A small protein binder for a glycosyltransferase from Synechococcales, examined residue by residue

The target is a glycosyltransferase from Synechococcales, and the sequence used here may be only one domain of it. The binder is a minibinder of 74 residues, with one helix and a sheet of four strands. Every structure described is a model, and every verdict on binding is a prediction that rests on a score computed from the modelled interface; nothing was measured.

Target sequence: MHRALLTFAQALLIEPRCPICYGPWDSPLPPTATCTTCMDALALPSQGLKGLLPLPWCALGTYAGPLRQLLLKLRERRQGKALAALVQLLSDRFTLPATAVLVPIPSWKRRRSNPLPQRIALGLGRPTEELLHRTRAGLSQHHLNKRQRQTNLMGVFQTCPLPHHQALSSVWLVDDILTTGSTALAARQALEAAGHRVAGLICLGRTPSKERRR

Starting design: MLIHIRARDAEQHAEVVALVDAAAGGSDRITIYANSFPGYDERGRPAQVYRVVVDIEDLDGEVRLTAAEVLRLR

Computed backbone of the complex, before any changes:
Amino acid sequence: MHRALLTFAQALLIEPRCPICYGPWDSPLPPTATCTTCMDALALPSQGLKGLLPLPWCALGTYAGPLRQLLLKLRERRQGKALAALVQLLSDRFTLPATAVLVPIPSWKRRRSNPLPQRIALGLGRPTEELLHRTRAGLSQHHLNKRQRQTNLMGVFQTCPLPHHQALSSVWLVDDILTTGSTALAARQALEAAGHRVAGLICLGRTPSKERRR
Amino acid sequence: MLIHIRARDAEQHAEVVALVDAAAGGSDRITIYANSFPGYDERGRPAQVYRVVVDIEDLDGEVRLTAAEVLRLR
């Protein structure tokens, strides 16, 4: 009797927790990737975001507000469960072509211990090739302003060859945040020079557009 | 830390998943990615890829192991 009561009490102490806020998992059935409180706070668009400029892209949401704060935390200290939850939400919104191969954009030196693009690609669970690495010139560009970086797009990345000499026909770049797109364009240029075809980019956050037409 | 484990087939893949899941013990610091997908073998021929990646929070490094090496730790 005492053991059964103790076992029952111990089972009541084990409860599922939201991977983002560590609070109770209060979502309705079937379960969502995160609790209702976090879903409401993140305010993610149900269909995600996509666009064509500067290259075809799709994103989980706008890099602003609670999503921005969460992505900043994940850059500083990765929480694997929190990132996996965001990637599940991304996967729920976008289906990549069956022929798609993911190519993560490599992080610069300070972020090597927490390579978000590689970890996002792992969470997407699709064929992935680490074809890109930063050149010496690309590593030095972090001290340049925006105008200077745009004029130095060439030589930022180099590719490694695939062992079977196969050119990939449907590359999807992976990054955590799409800002100006300068890095993504440099990555595309390097891959195209190696004979690959880049179909687009998938990411967690897209910076807001500053321009609107009436 | 990322530990990449390549399995030869689906059976070996399932054995690795069971081992790493048990070893992780529900830790919040460990995330396991278990994937299989069409890809290429070491000679560039089309082949099914069976991969497990163990992502350990706050440890540096990236290591590649075969499933055979991992299963010898049992």

In the starting model the binder laid its sheet and neighbouring loops against a target surface rich in arginine and lysine. On strand 3, the binder's Asp55 formed salt bridges with the target's Arg78 and Arg119, and in the loop that follows, Asp58 paired with Arg77 while Glu57 lay against Arg78. The binder's Leu2, Tyr33 and Val53 gathered around the target's Leu122, a greasy spot among the charges. Thr31 sat against Gly80, Phe37 covered Arg126 and Pro127, and Tyr40 hydrogen-bonded to Gln166. Glu62 hydrogen-bonded to Gln118 but also lay close to the target's Glu130, which carries the same charge. Mutations were then tried on the working design, meaning the best version so far.

The first mutant carried R51S. Arg51, on strand 3 of the binder, made only light contact with the target's Leu122, Arg126 and Thr128. The mutant ranked better than the starting design in the predictions, and R51S was carried forward. Ser51 made no steady contact of its own, while the binder's Asn35 gained a hydrogen bond to the backbone of Leu122. A likely reason is that the mutation removed a positive charge from beside the target's Arg126.

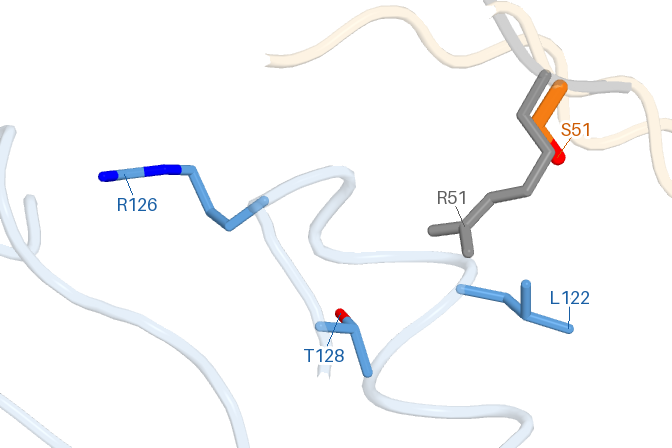
Close-up of R51S, with the old side chain in gray, the new one in orange and the target's Leu122, Arg126 and Thr128 in blue. The close-ups each come from a single predicted structure, whose polar contacts are dashed; only those that persist from model to model count as bonds in the text.

The next mutant carried T31S. Thr31, on strand 2, sat against the target's Gly80 and hydrogen-bonded through its side chain to the backbone of Gly80 and Lys81. Computed binding went down by a large margin, and Thr31 was kept. The model no longer settled on a reliable placement for the binder, so there are no new contacts to read. Serine keeps the hydroxyl and lacks only threonine's methyl group, which suggests that the hydroxyl alone was not enough here.

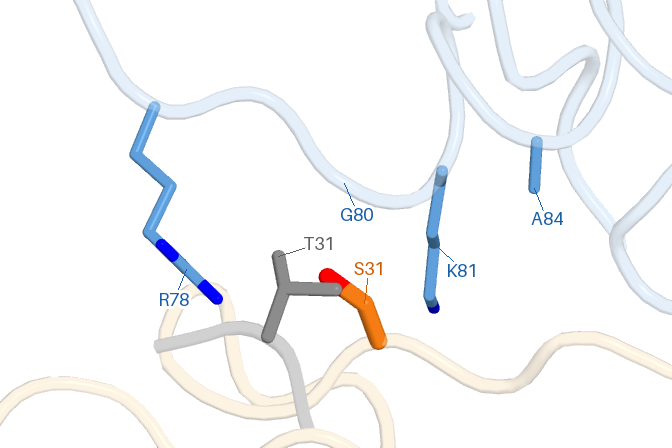
Close-up of T31S with the target's Arg78, Gly80, Lys81 and Ala84.

Two mutations came together in the following mutant, M1Y and E57Y. Met1, at the start of strand 1, only grazed the target's Arg78, whereas Glu57, in the loop after strand 3, lay against Arg78 and Gln79. The pair ranked worse than the working design, and neither was kept. Tyr57 still covered Arg78 and Gln79 and reached Gly80, and Tyr1 touched Arg119 lightly, but the binder shifted. Thr31 lost its contacts with Gly80 and Lys81, and Glu62 lost its hydrogen bond to Gln118. Replacing Glu57 also took a negative charge away from an arginine, which may have contributed, though the two mutations cannot be separated.

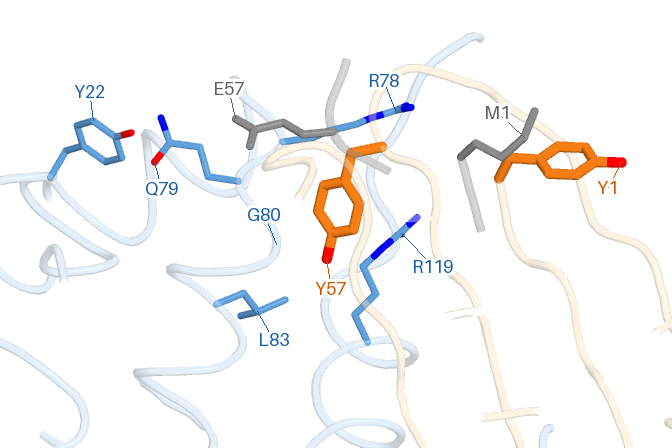
Close-up of E57Y and M1Y with the target's Tyr22, Arg78, Gln79, Gly80, Leu83 and Arg119.

D55G was tested next. Asp55, on strand 3, held salt bridges with both Arg78 and Arg119 of the target. In the predictions this mutant ranked lower, and Asp55 stayed. Gly55 merely brushed Arg119, and the binder shifted. Glu57 picked up a salt bridge with Arg119 and Asp60 a hydrogen bond to the backbone of Ser113, while Thr31 lost its hydrogen bond to Lys81. The new contacts evidently did not make up for the loss, probably because glycine has no charge to offer two arginines.

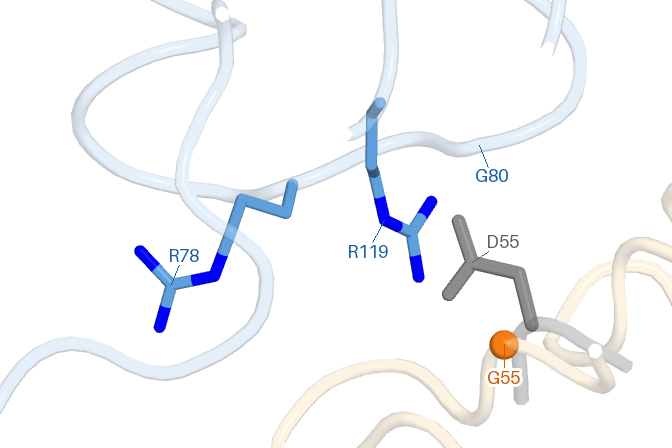
Close-up of D55G with the target's Arg78, Gly80 and Arg119.

In the E57D mutant, the loop residue Glu57, which lay against the target's Arg78 and Gln79, was replaced by the shorter acid. Computed binding went up, and E57D joined R51S in the working design. Asp57 kept the contacts with Arg78 and Gln79 and added a side-chain hydrogen bond to the backbone of Gly80. The mutation preserved the negative charge beside Arg78, and the shorter side chain seems to have suited the added bond.

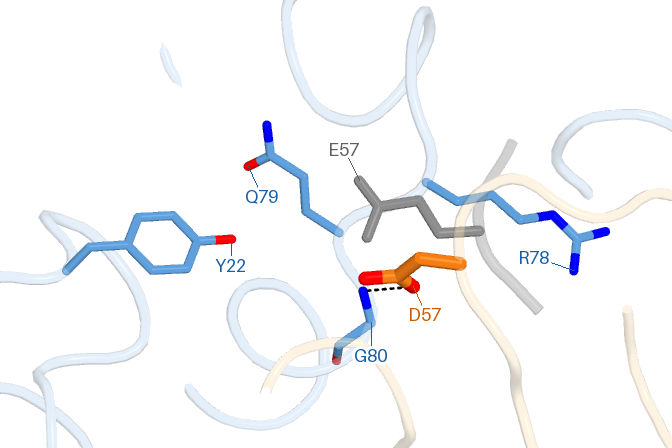
Close-up of E57D with the target's Tyr22, Arg78, Gln79 and Gly80.

Asp55 was mutated again, this time as D55N, in a design where it still bridged Arg78 and Arg119. The mutant ranked worse and was set aside. Asn55 touched Arg78, Gly80 and Arg119 only lightly. The binder's Asp60 formed a salt bridge with Arg78, but Glu62 lost its hydrogen bond to Gln118. Asparagine is close to aspartate in size but neutral, so the missing charge is the probable cause.

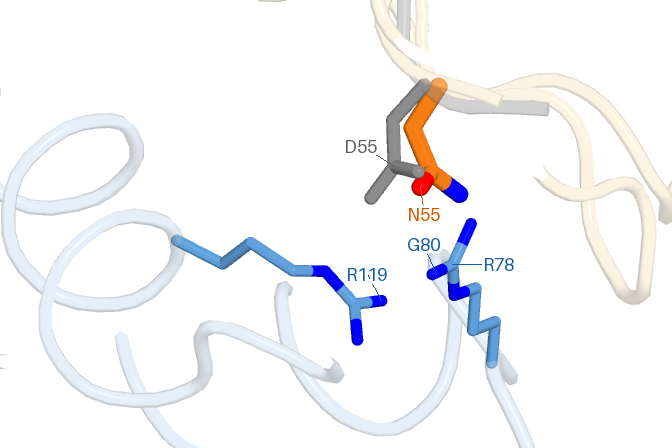
Close-up of D55N with the target's Arg78, Gly80 and Arg119.

The T31Q mutant returned to strand 2, where Thr31 sat against Gly80 and hydrogen-bonded to the backbone of Lys81. Its predicted ranking was far lower, and the working design stood. Once more the model gave no trustworthy placement. Glutamine is polar, like threonine, but longer, so it may be too large for a site this close to the target's backbone.

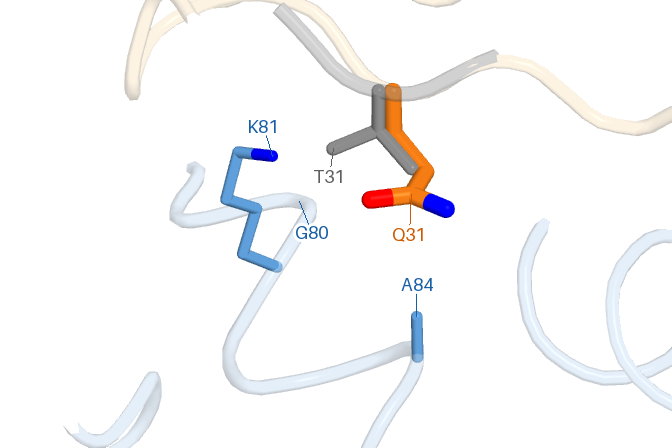
Close-up of T31Q with the target's Gly80, Lys81 and Ala84.

D58Y changed another acid in the loop after strand 3. In the working design's model, Asp58 had only a faint contact with the target's Arg78. The predictions barely separated the mutant from the working design, which was left unchanged. Tyr58 had no lasting contact with the target. With so little touching before or after, a near-neutral result is unsurprising.

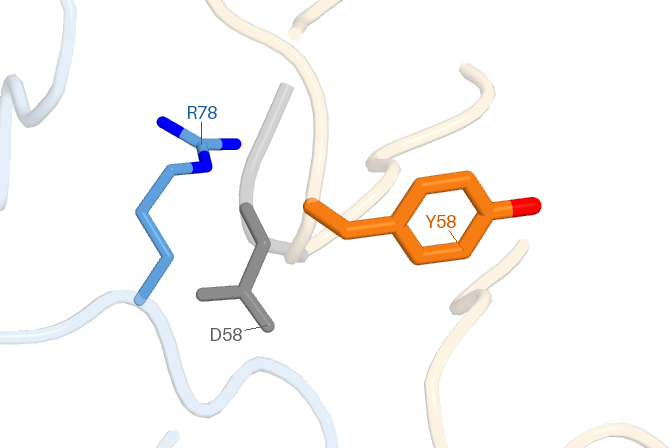
Close-up of D58Y with the target's Arg78.

The next mutant combined A22L, at the end of the helix, with I30V, on strand 2. Ala22 did not touch the target, while Ile30 formed a hydrogen bond to Lys81 through its own backbone. The pair ranked better, and both mutations entered the working design. Leu22 remained clear of the target, and Val30 kept the backbone hydrogen bond. Elsewhere, the binder's Tyr40 came to rest on Pro163. The direct contacts of the two mutated residues do not explain the gain, and the result does not show which of them mattered.

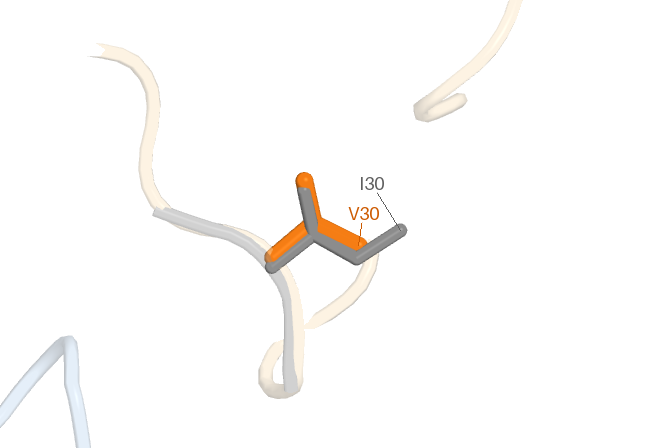
Close-up of I30V, where no target residue is close enough to be drawn.

I56H and R74Q were tried together. Ile56, on strand 3, touched the target's Arg78 lightly, and Arg74, at the binder's far end, touched nothing on the target. Computed binding was about the same, and neither mutation was adopted. His56 kept the faint contact and Gln74 had none. Thr31 settled on Gly80, Asp55 pressed against Arg119 and Asp57 gained a backbone hydrogen bond to Arg78, but Val30 lost its backbone bond to Lys81. These gains and losses may have roughly cancelled.

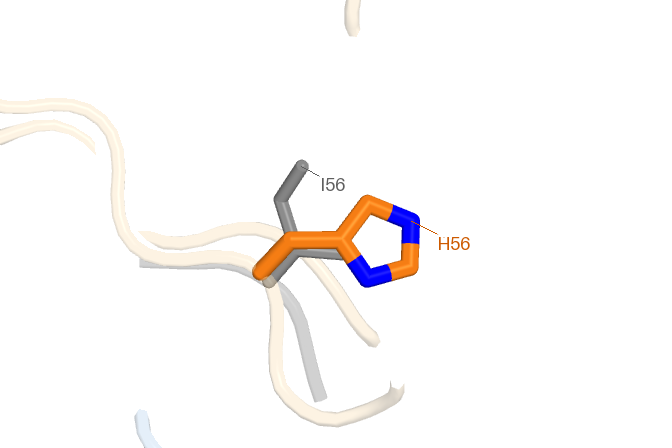
Close-up of I56H, where no target residue is close enough to be drawn.

Q12E placed a negative charge on the helix, at a position where Gln12 had no steady contact with the target. The mutant ranked level with the working design, and Gln12 was retained. Glu12 made no steady contact either, which fits a position that does not take part in the interface.

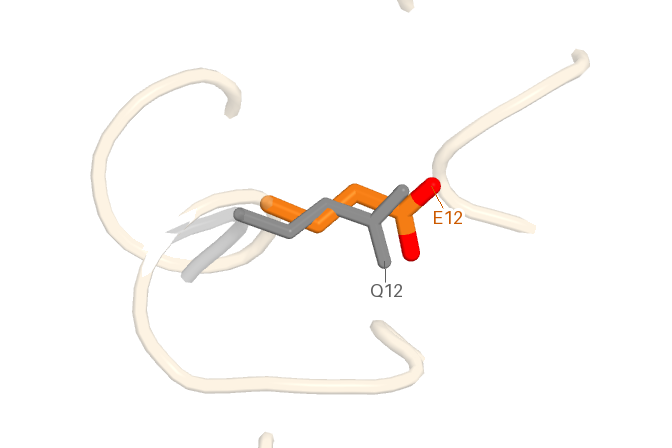
Close-up of Q12E, where no target residue is close enough to be drawn.

F37V and G44A were then made together. Phe37, on strand 2, covered the target's Arg126 and Pro127, and Gly44, in a loop, lightly touched Pro163 and His164. This mutant ranked lower in the predictions, and both original residues stayed. Val37 still lay on Arg126 but no longer on Pro127, Ala44 had no steady contact, and the binder shifted. Valine is smaller than phenylalanine and lacks its aromatic ring, which may explain the lost coverage, although the part played by G44A is unknown.

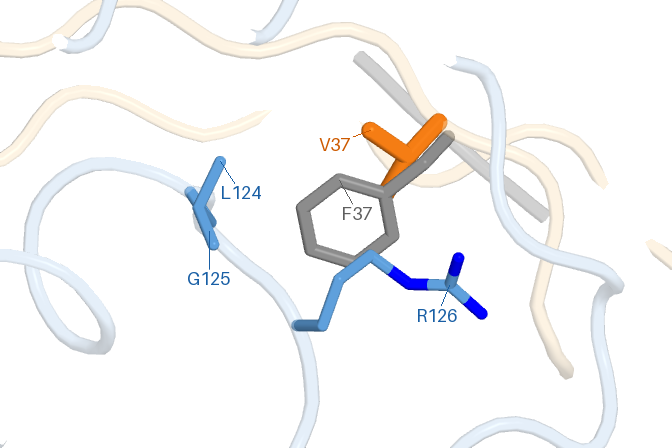
Close-up of F37V, with the old binder laid onto the new pose, and the target's Leu124, Gly125 and Arg126.

Another pair, D28N and D57T, removed two negative charges. Asp28, in the loop before strand 2, lightly touched the target's Lys81, and Asp57 lay on Gln79 while hydrogen-bonding to the backbone of Gly80. Computed binding fell steeply, and both aspartates were kept. Asn28 moved against the target's Tyr22, and Thr57 lay on Arg78 without the bond to Gly80. Leu2 gained contact with Leu122, Asp55 with Arg119, and Tyr40 exchanged Pro163 for His164, while Val30 lost its backbone bond to Lys81. Losing acid next to a basic surface is a plausible cause, but the two mutations were not tested apart.

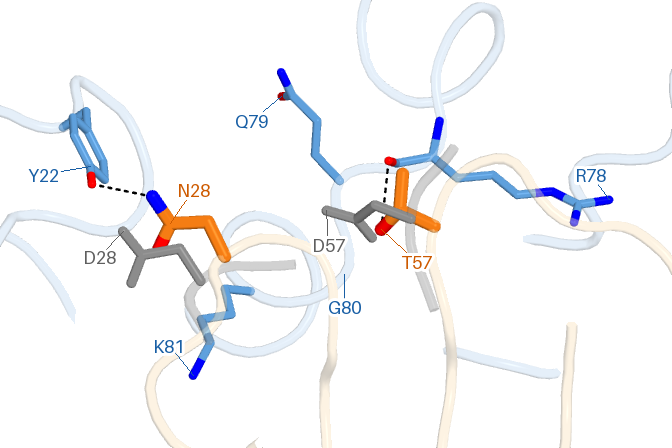
Close-up of D57T and D28N with the target's Tyr22, Arg78, Gln79, Gly80 and Lys81.

M1R altered the first residue of the binder, where Met1 made slight contact with the target's Arg78. The mutant ranked far worse, and Met1 remained. No dependable placement emerged from the model. Arginine would bring a positive charge towards one already there, so repulsion is a reasonable inference.

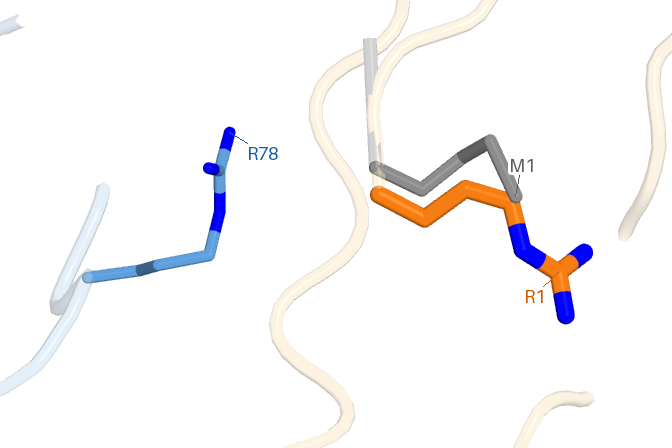
Close-up of M1R, with the variant laid onto the earlier design's pose, and the target's Arg78.

D55N was tried again, now alongside L59F. Asp55 bridged Arg78 and Arg119, and Leu59, in the loop after strand 3, just reached Arg78. The predicted ranking dropped a long way, and the working design was unchanged. Asn55 had only light contact with Gly80 and Arg119, and Phe59 had no steady contact. The lost charge at position 55 probably counted here too; how much L59F added cannot be told, since the earlier D55N was made in a different working design.

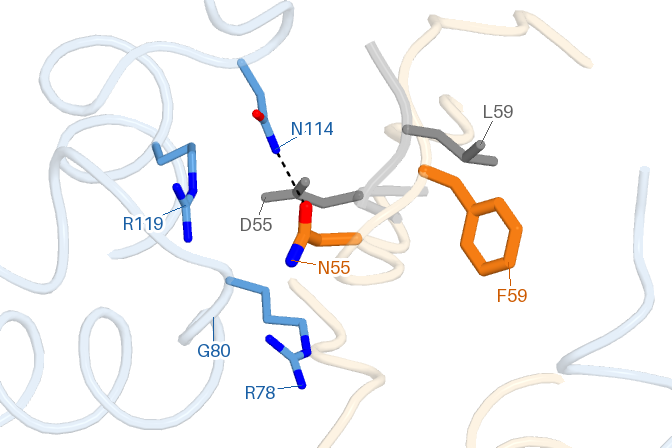
Close-up of D55N and L59F with the target's Arg78, Gly80, Asn114 and Arg119.

The mutant with T31Y and D57A changed two residues that both hydrogen-bonded to the target's backbone, Thr31 at Lys81 and Asp57 at Gly80, with Asp57 also lying on Gln79. It ranked far lower, and neither mutation was kept. The model offered no reliable placement. Tyrosine is much bulkier than threonine, and alanine can supply neither the charge nor the side-chain hydrogen bond of aspartate; either change could be responsible.

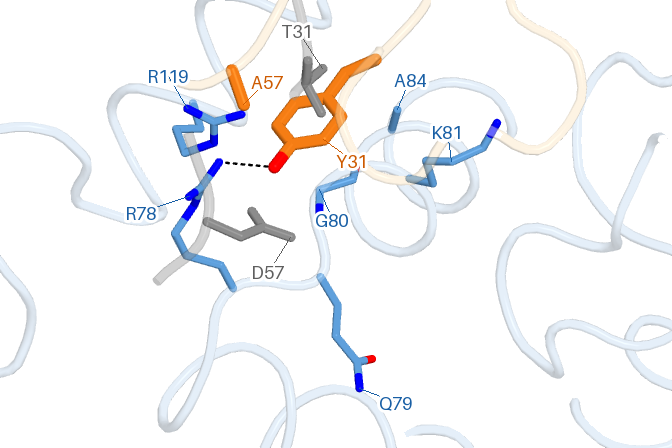
Close-up of T31Y and D57A with the target's Arg78, Gln79, Gly80, Lys81, Ala84 and Arg119.

L2R affected strand 1, where Leu2 lightly touched the target's Arg78 and Leu122. Computed binding went down, and Leu2 was retained. Arg2 did lie against Leu122, but the binder as a whole adopted a different pose. A positively charged side chain is a poor match for a greasy leucine with an arginine nearby, which may be why.

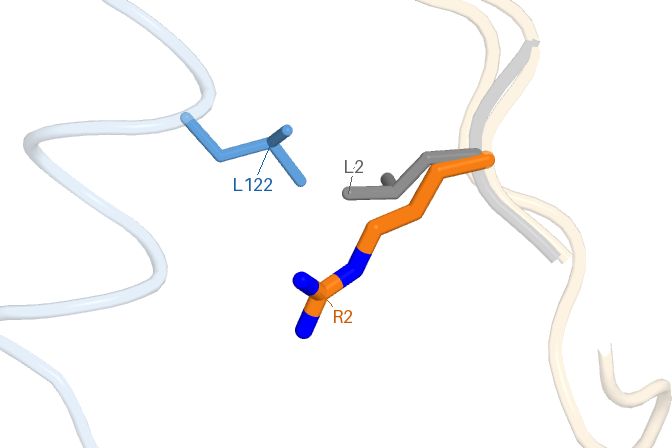
Close-up of L2R, with the old binder laid onto the new pose, and the target's Leu122.

V30Q and D55W were introduced together. Val30 made its backbone hydrogen bond to Lys81, and Asp55 held its salt bridges with Arg78 and Arg119. The mutant ranked far worse, and both were rejected. Gln30 only skimmed Lys81, Trp55 lay on Pro115 and Arg119, and the binder shifted. Leu2 gained Leu122, Thr31 gained Gly80 and Tyr33 gained Ala84, while Tyr40 lost Pro163. Tryptophan brought more surface but no charge to answer the arginines, a likely part of the loss.

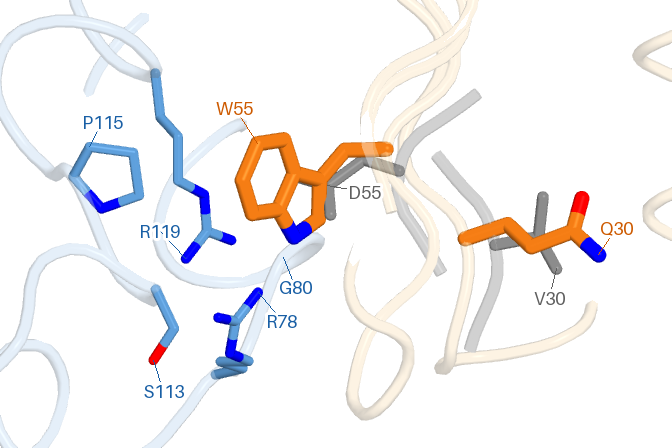
Close-up of D55W and V30Q with the target's Arg78, Gly80, Ser113, Pro115 and Arg119.

The best design overall therefore carried R51S, E57D, A22L and I30V, and in the predictions it ranked far higher than the starting design.

Final design: MLIHIRARDAEQHAEVVALVDLAAGGSDRVTIYANSFPGYDERGRPAQVYSVVVDIDDLDGEVRLTAAEVLRLR

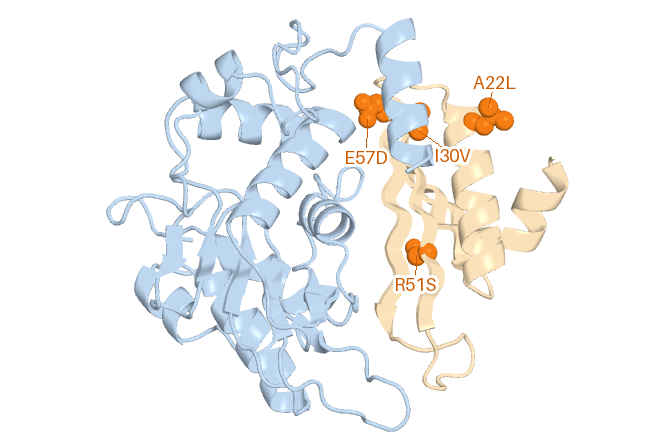
The whole final complex, with the target in pale blue, the binder in pale orange and the side chains that differ from the start as orange spheres.

What the predictions favor for this target is, first, negative charge facing its basic surface. Position 55 of the binder should be aspartate, bridging Arg78 and Arg119: glycine and asparagine each ranked worse alone, and asparagine and tryptophan fared badly in pairs. Position 57 also favors aspartate, which lies on Gln79 and hydrogen-bonds to the backbone of Gly80. Glutamate was acceptable but ranked lower, and the tyrosine, threonine and alanine versions all lost ground, though always with a second mutation.

Position 31 calls for threonine, small and able to hydrogen-bond to the backbone of Lys81. Serine and glutamine each ranked far worse, as did tyrosine in a pair. Beside it, valine at position 30 keeps a backbone hydrogen bond to Lys81, though its benefit was never separated from that of A22L.

Around Leu122, Arg126 and Pro127, the favored side chains are greasy or aromatic. Leu2 ranked better than arginine, and Phe37 probably helps, though it was tested only together with G44A. In the final model Tyr33 and Val53 also cover Leu122, Asn35 hydrogen-bonds to its backbone, Tyr40 rests on Pro163 and Gln166, and Asp21 pairs with Arg3. None of these five was mutated, so their importance is inferred from contacts alone.

The main thing to avoid is added positive charge near Arg78, Leu122 and Arg126, as M1R, L2R and the gain from R51S all suggest. Positions with little or no contact, such as 12 and 58, tolerated the changes tried and offer little to gain by those routes.